# Designing a minibinder against TsaE

This site on TsaE, the tRNA threonylcarbamoyladenosine biosynthesis protein from Burkholderiales, mixes oily side chains with charged groups and exposed backbone. A binder has to displace water from this surface while making up for the hydrogen bonds that the water provides. All structures and binding effects here, however plausible, are computed rather than measured.

Target sequence: MARRPATGRALIELKGDLGAGKTTFVRHLLKSLGVEGRIKSPTYAVVEPYTLPGMNIWHFDFYRFNDPREWEEAGLRDIFASTGLKLVEWPEKAGPHLPQPDLLLHLEVLPDDTRAVTLTAHTPTGAELLA

Starting minibinder, 81 residues: EEEEEEEDIGDFSPYLLFAIMYAIAEMARELEEDEEEDEDEDASAEIERDEDGNTITFRFPPGNVFALFYIIIELLLRRRQ

Each round modifies the parent, meaning the best design so far, and its replacements carry forward only if the variant becomes the new parent. Replacements are always in the binder, and target residues are marked as such.

## The paired strand and nearby loops

Round 1 makes Glu26Ala + Phe60Leu. Glu26, in the first helix, rests against target His28, while Phe60, in the second strand, forms a backbone hydrogen bond with target Arg115. The variant's predicted grip is no tighter or looser than before, so the parent stays. Both contacts survive, suggesting that neither depends on the original side chain.

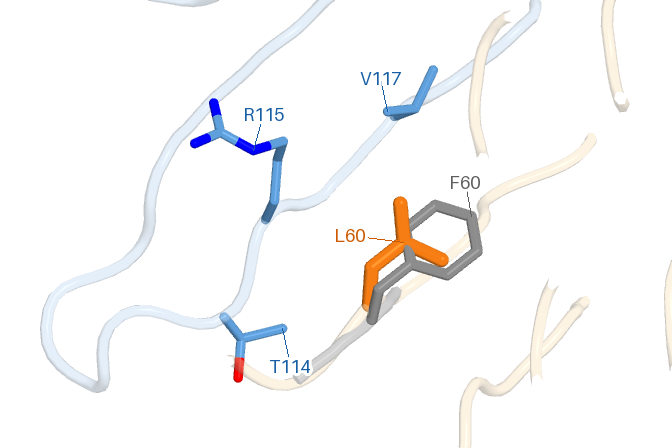
Phe60Leu beside target Arg115 and Val117, with the old side chain gray, the new one orange and target residues blue. Each close-up shows one of several predicted models, with close polar atoms joined by dashes; the discussion ignores those that don't recur across predictions.

Round 2 tries Glu4Met + Phe12Tyr + Phe58Tyr + Pro62Phe. In the loops, Glu4 has no lasting contact, Phe12 touches target Gly8 and Met55, and Pro62 meets target Asp113. Strand residue Phe58 pairs with target Val117 and covers target Leu119. The variant is expected to bind less avidly than the parent. Tyr12 trades target Gly8 for a hydrogen bond to the backbone of target Gly54, but the other contacts persist and leave the decline unexplained.

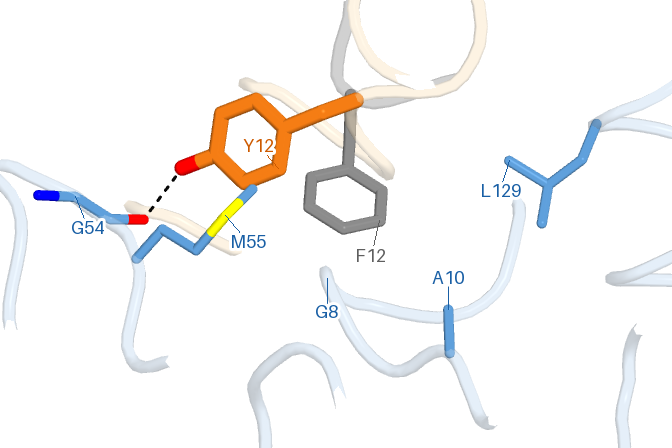
Phe12Tyr near target Gly8, Gly54 and Met55.

Round 3 makes Ser13Arg + Leu16Phe + Phe58Leu. Loop residue Ser13 grazes target Glu128 and Leu129, helical Leu16 touches target Leu33, Leu85 and Leu129, and Phe58 lies on target Leu119. The interface is predicted to become stronger, making this the new parent. Arg13 leans on target Glu128, Phe16 reaches target Ile12 in place of Leu33, and Leu58 keeps its backbone bond. Complementary charge and a better-filled hydrophobic patch may both contribute.

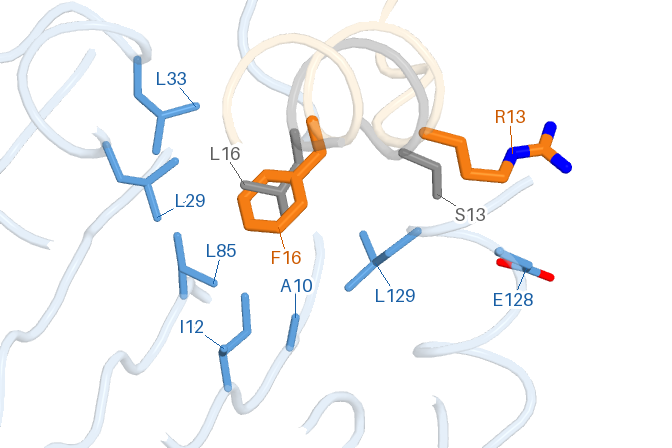
Leu16Phe and Ser13Arg among target Ile12, Leu85, Glu128 and Leu129.

Round 4 tests Phe12Val + Leu58Asp. Phe12 now touches target Ala6, Met55 and Leu129, and Leu58 pairs with target Val117. The replacements severely compromise predicted affinity, and no reliable binding geometry emerges. Aspartate favors strands poorly and would put charge beside nonpolar target residues, although shrinking Phe12 may also matter.

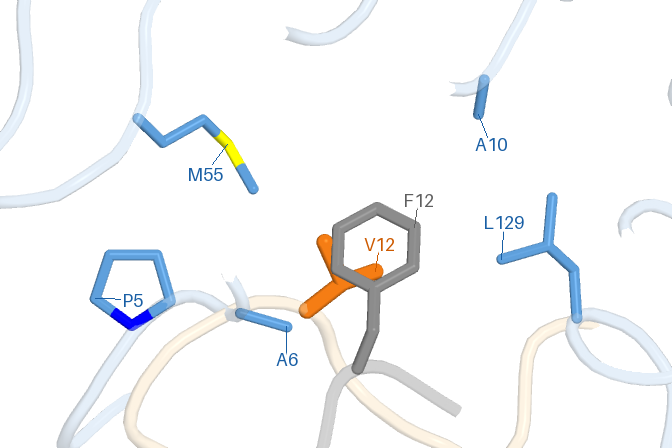
Phe12Val, laid onto the parent's pose, near target Ala6, Met55 and Leu129.

## The first helix and the strands beside it

Round 5 makes Ala19Gln + Leu31Ile + Asp34Glu + Thr55Ile. Along the helix, Ala19 touches target Leu33, Leu31 meets target Arg115, and Asp34 has no regular partner. Strand residue Thr55 skims target Thr118 through Thr120. The variant probably binds better, by prediction, and becomes the parent. Gln19 adds a hydrogen bond to target Ser32, while the other replacements leave their contacts unchanged. Elsewhere, binder Glu35 gains a salt bridge to target Arg115, and binder Arg79 bonds to the backbone of target Leu130. These polar links plausibly share the credit.

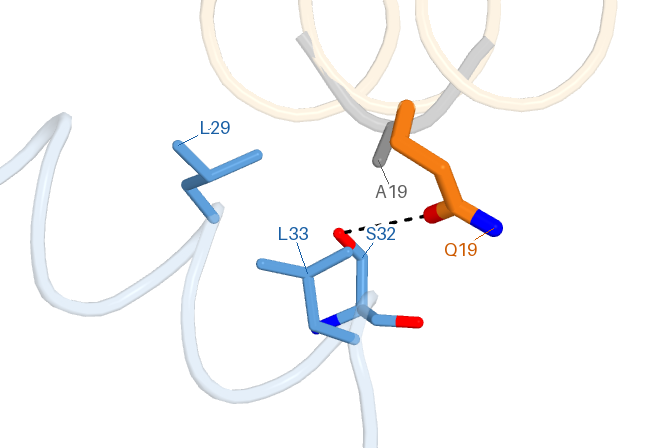
Ala19Gln beside target Leu29, Ser32 and Leu33.

Round 6 tries Ile24His + Arg49Glu. Helical Ile24 sits on target Phe25 and Val117, and Arg49, in the first strand, bonds to the backbone of target Leu130. The modelled grip is far looser than before. The binder shifts position, and neither new residue holds a contact. Burying polar histidine in an oily patch is a likely cost, though not an isolated one.

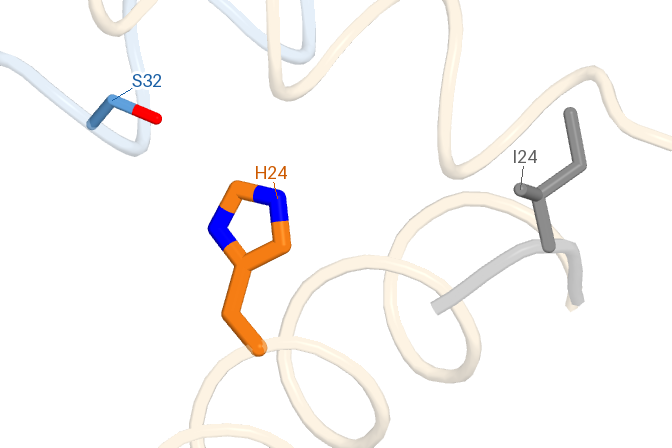
Ile24His near target Ser32, with the parent laid onto the new pose.

Round 7 combines Tyr22Glu + Glu35Leu + Arg49Ile + Leu58Asp. Helical Tyr22 brushes target Ser32, Glu35 bridges to target Arg115, and Arg49 and Leu58 bond to the target backbone at Leu130 and Val117. The variant is expected to bind much less avidly and cannot be placed with confidence. Removing the salt bridge and again charging position 58 are plausible causes.

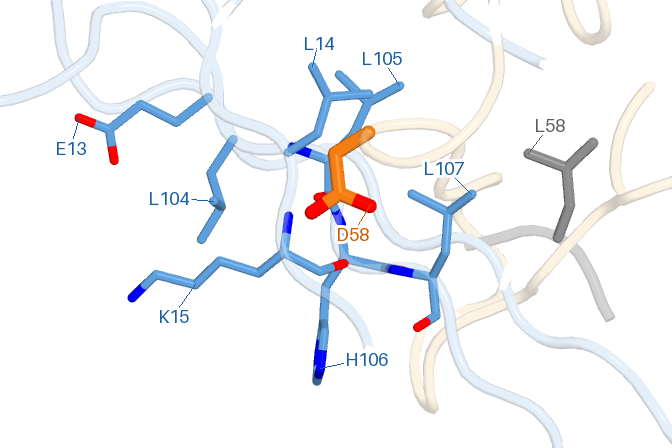
Leu58Asp, laid onto the parent's pose, with target Leu14, Leu105 and Leu107.

Round 8 makes Met27Pro + Arg49Gly. Met27 nestles among target Gly21, Thr24, Phe25 and Leu107, while Arg49 bonds to target Leu130. The computed interface becomes far weaker. The binder sits differently, with both new residues disengaged. Proline probably disrupts the helix as well as vacating methionine's niche, and glycine may loosen the strand.

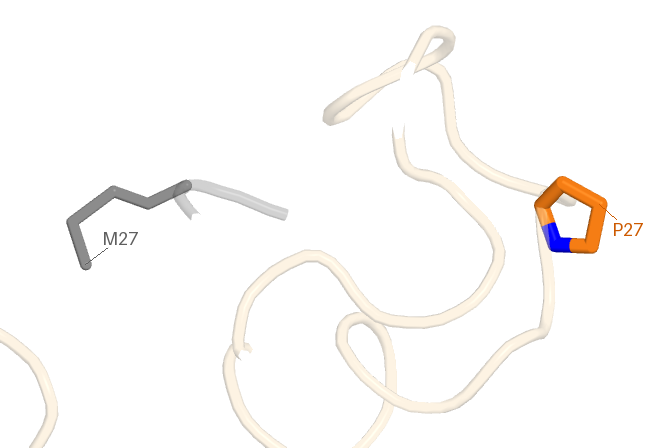
Met27Pro, with the parent laid onto the new pose and no target residue close enough to draw.

Round 9 tests Ile24Phe + Glu30Asp + Thr57Ser + Leu58Phe. Ile24 touches target Phe25 and Val117, and helical Glu30 meets target Thr24 and bonds to target His28. In the strand, Thr57 grazes target Val117 and Thr118 while Leu58 pairs with the former. The replacements sharply reduce predicted affinity, leaving no dependable pose. A ring at position 24 may crowd the interface, and the shorter Asp30 may lack reach.

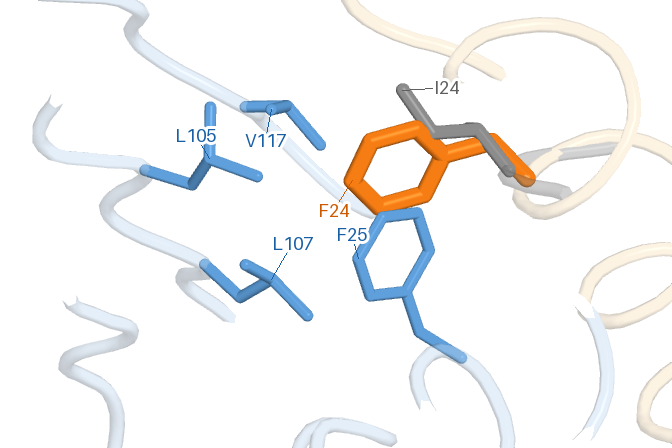
Ile24Phe among target Phe25, Leu105, Leu107 and Val117.

Round 10 makes Phe12Leu + Tyr15Val + Ala23Gly + Thr57Pro. Phe12 now touches target Pro5, loop residue Tyr15 lacks a stable contact, Ala23 fits against target Phe25, His28 and Leu29, and Thr57 skims the target strand. The variant probably binds far worse, by calculation, and its placement is uncertain. Glycine in the helix and proline in the strand could destabilize both binding elements.

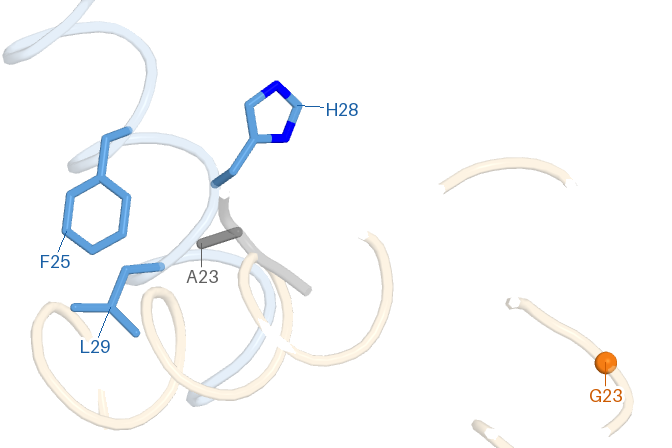
Ala23Gly, laid onto the parent's pose, facing target Phe25, His28 and Leu29.

Round 11 tries Gln19Tyr + Met21Tyr + Ala23Val + Arg79Trp. Gln19 bonds to target Ser32, Met21 grazes target Leu119, and Ala23 abuts the target helix. Arg79, in the second helix, bonds to the backbone of target Leu130 and Ala131. The predicted grip is much looser, with no trustworthy pose. Valine may be too bulky for position 23, and lost hydrogen bonds could add to the cost.

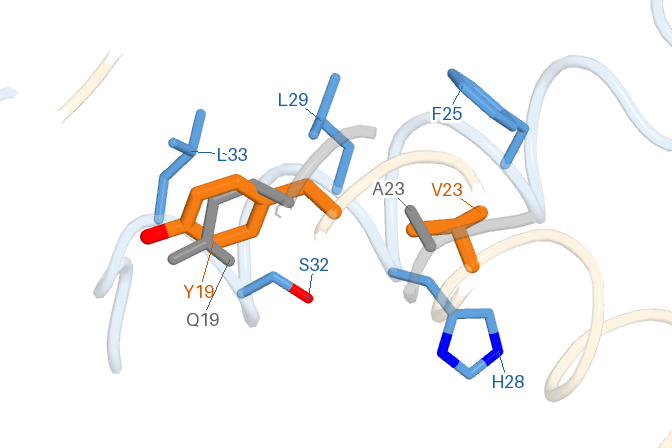
Ala23Val and Gln19Tyr along target Phe25, His28, Leu29, Ser32 and Leu33.

Round 12 combines Met27Phe + Arg49Trp + Asn54Thr + Leu58Glu. Met27 occupies its niche by target Phe25, while Arg49, loop residue Asn54 and Leu58 bond to the target backbone at Leu130, Ala121 and Val117, respectively. The variant is expected to bind far less avidly. With no reliable complex, a rigid ring at 27 and another acid at 58 remain only suspects.

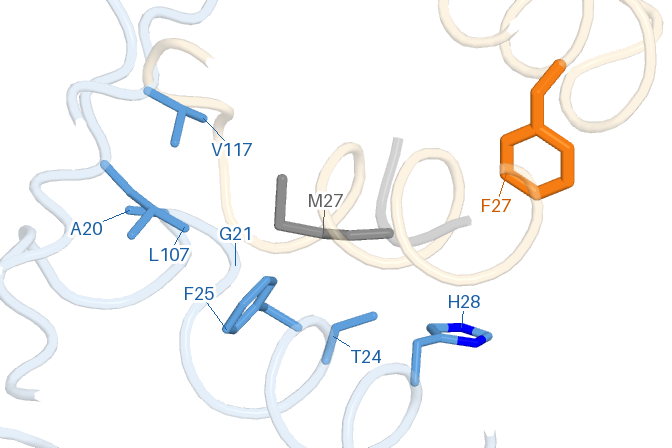
Met27Phe, laid onto the parent's pose, among target Gly21, Thr24, Phe25 and Leu107.

Round 13 makes Leu17Ser + Glu30Thr. Helical Leu17 lies against target Leu130, and Glu30 engages target Thr24 and His28. The modelled interface becomes much weaker. The binder moves, and neither new residue keeps a partner. Both are shorter and less helix-friendly, which may loosen widely separated anchors at once.

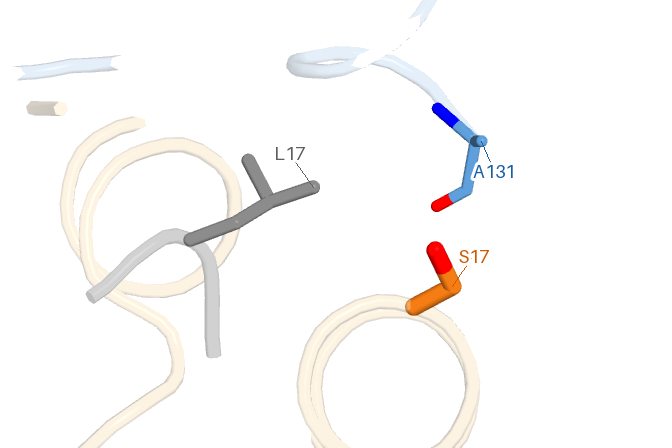
Leu17Ser near target Ala131, with the parent laid onto the new pose.

Round 14 tests Glu26Asp + Met27Arg + Glu35Lys + Thr57Phe. Glu26 touches target His28, Met27 lies against target Phe25 and Leu107, Glu35 bridges to target Arg115, and Thr57 brushes the target strand. The replacements greatly compromise computed affinity, and no convincing pose results. Arg27 would likely bury a charge, while Lys35 could repel target Arg115.

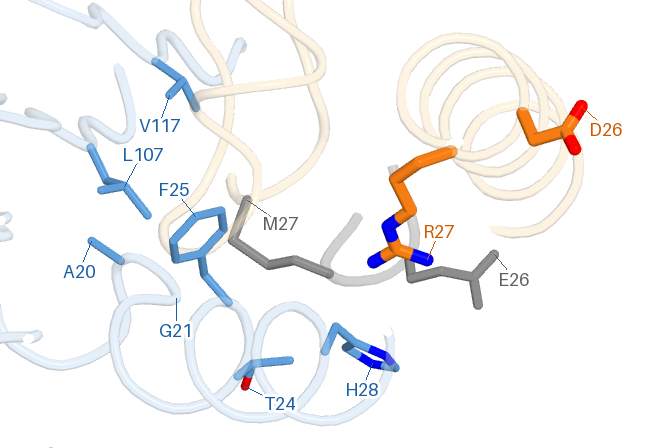
Met27Arg and Glu26Asp, laid onto the parent's pose, near target Phe25, His28 and Leu107.

## The ends of the first helix

Round 15 makes Phe16Trp + Ile71Ala. Phe16 now touches target Thr7, Ile12, Leu29, Leu33 and Leu129, whereas Ile71, in the second helix, has no sustained target contact. The variant probably binds better, as modelled, and becomes the parent. Trp16 keeps target Leu33 and Leu129 and reaches target Arg4, Pro5, Met55 and Leu85. Binder Tyr15 and Met21 gain contacts, although binder Arg79 loses its bond to target Leu130. The broader ring seems to suit this patch, but an indirect effect of Ala71 is possible.

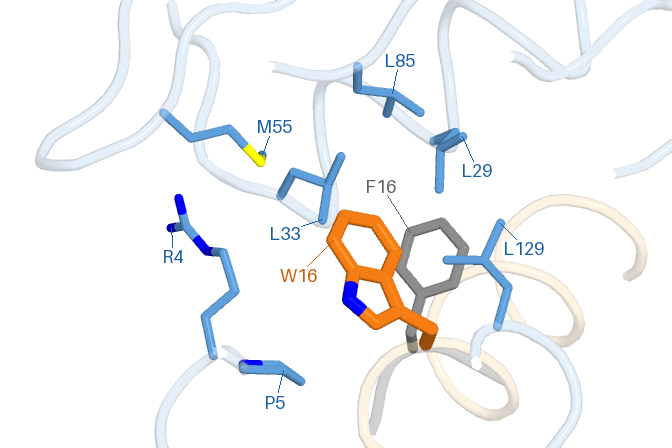
Phe16Trp among target Arg4, Pro5, Leu33, Met55, Leu85 and Leu129.

Round 16 tries Pro14Glu + Arg49Glu. Loop residue Pro14 touches target Ala131, and Arg49 bonds to target Leu130. The predicted grip is tighter than before, and both replacements carry forward. Glu14 forms backbone hydrogen bonds with target Arg3 and Arg4, plausibly helped by an amide hydrogen that proline lacks and by opposite charges. Glu49 has no lasting contact and binder Tyr15 leaves target Met1 and Leu33, but binder Arg79 regains target Leu130. Tolerance of Glu49 here points toward His24 as the problem in round 6.

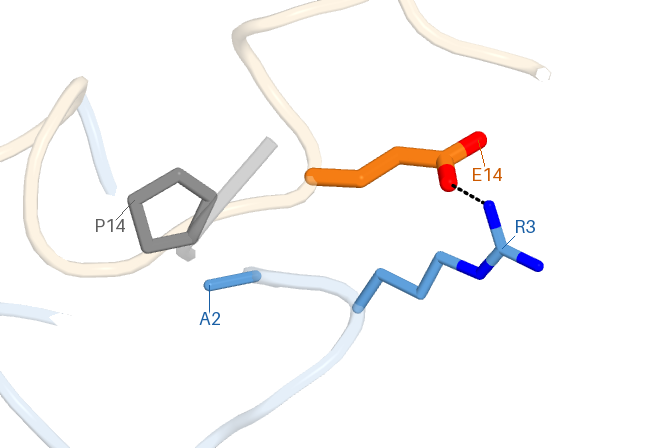
Pro14Glu beside target Ala2 and Arg3, with the previous parent laid onto the new pose.

Round 17 makes Trp16Phe + Glu26Asp + Glu30Ser. Trp16 covers target Ala2, Leu33, Met55, Leu85 and Leu129. Both glutamates meet target His28, and Glu30 also touches target Thr24 and forms a salt bridge with target Arg27. The variant is expected to bind less avidly than the parent. Phe16 gains target Ile12 but loses target Ala2 and Met55, while Asp26 and Ser30 hold only target His28. Reduced coverage and the missing salt bridge probably both count.

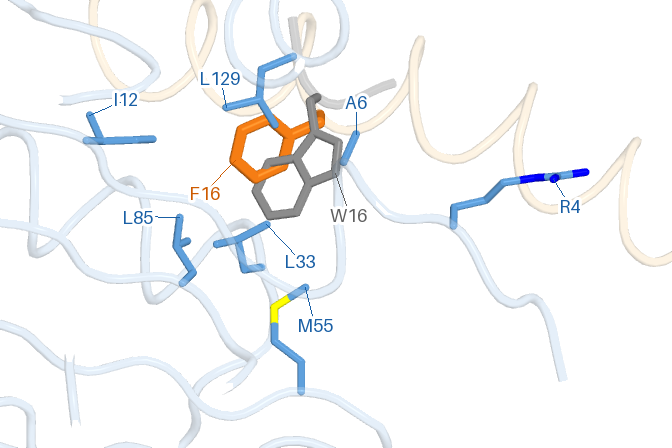
Trp16Phe among target Ile12, Leu33, Met55, Leu85 and Leu129.

## The whole interface

The best design comes from round 16 and is predicted to bind far better than the start. It carries Ser13Arg + Pro14Glu + Leu16Trp + Ala19Gln + Leu31Ile + Asp34Glu + Arg49Glu + Thr55Ile + Phe58Leu + Ile71Ala.

Final sequence: EEEEEEEDIGDFREYWLFQIMYAIAEMAREIEEEEEEDEDEDASAEIEEDEDGNIITLRFPPGNVFALFYAIIELLLRRRQ

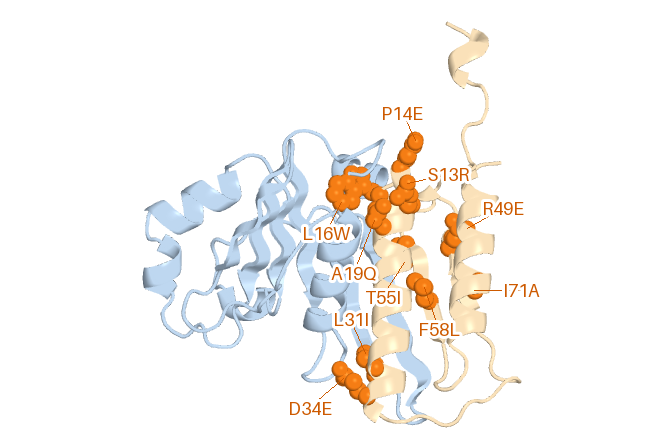
The final complex, with the target pale blue, the binder pale orange and side chains that differ from the start as orange spheres.

The predictions favor a binder helix with a closely fitted nonpolar face: broad Trp16 by target Leu33 and Met55, Leu17 on target Leu130, and small Ala23, aliphatic Ile24 and flexible Met27 around target Phe25. At the margins they favor long polar side chains, with binder Gln19, Glu30 and Glu35 meeting target Ser32, Arg27 and Arg115. Backbone bonds join binder Glu14 to the target's N-terminal loop, and binder positions 54, 56, 58 and 60 to the target strand.

Because every replacement comes with others, individual preferences remain inferences. The predictions argue against acids at binder position 58, resizing Ala23, polar or aromatic residues at 24 and 27, shortening Leu17 or Glu30, and proline or glycine within the binding helix and strand.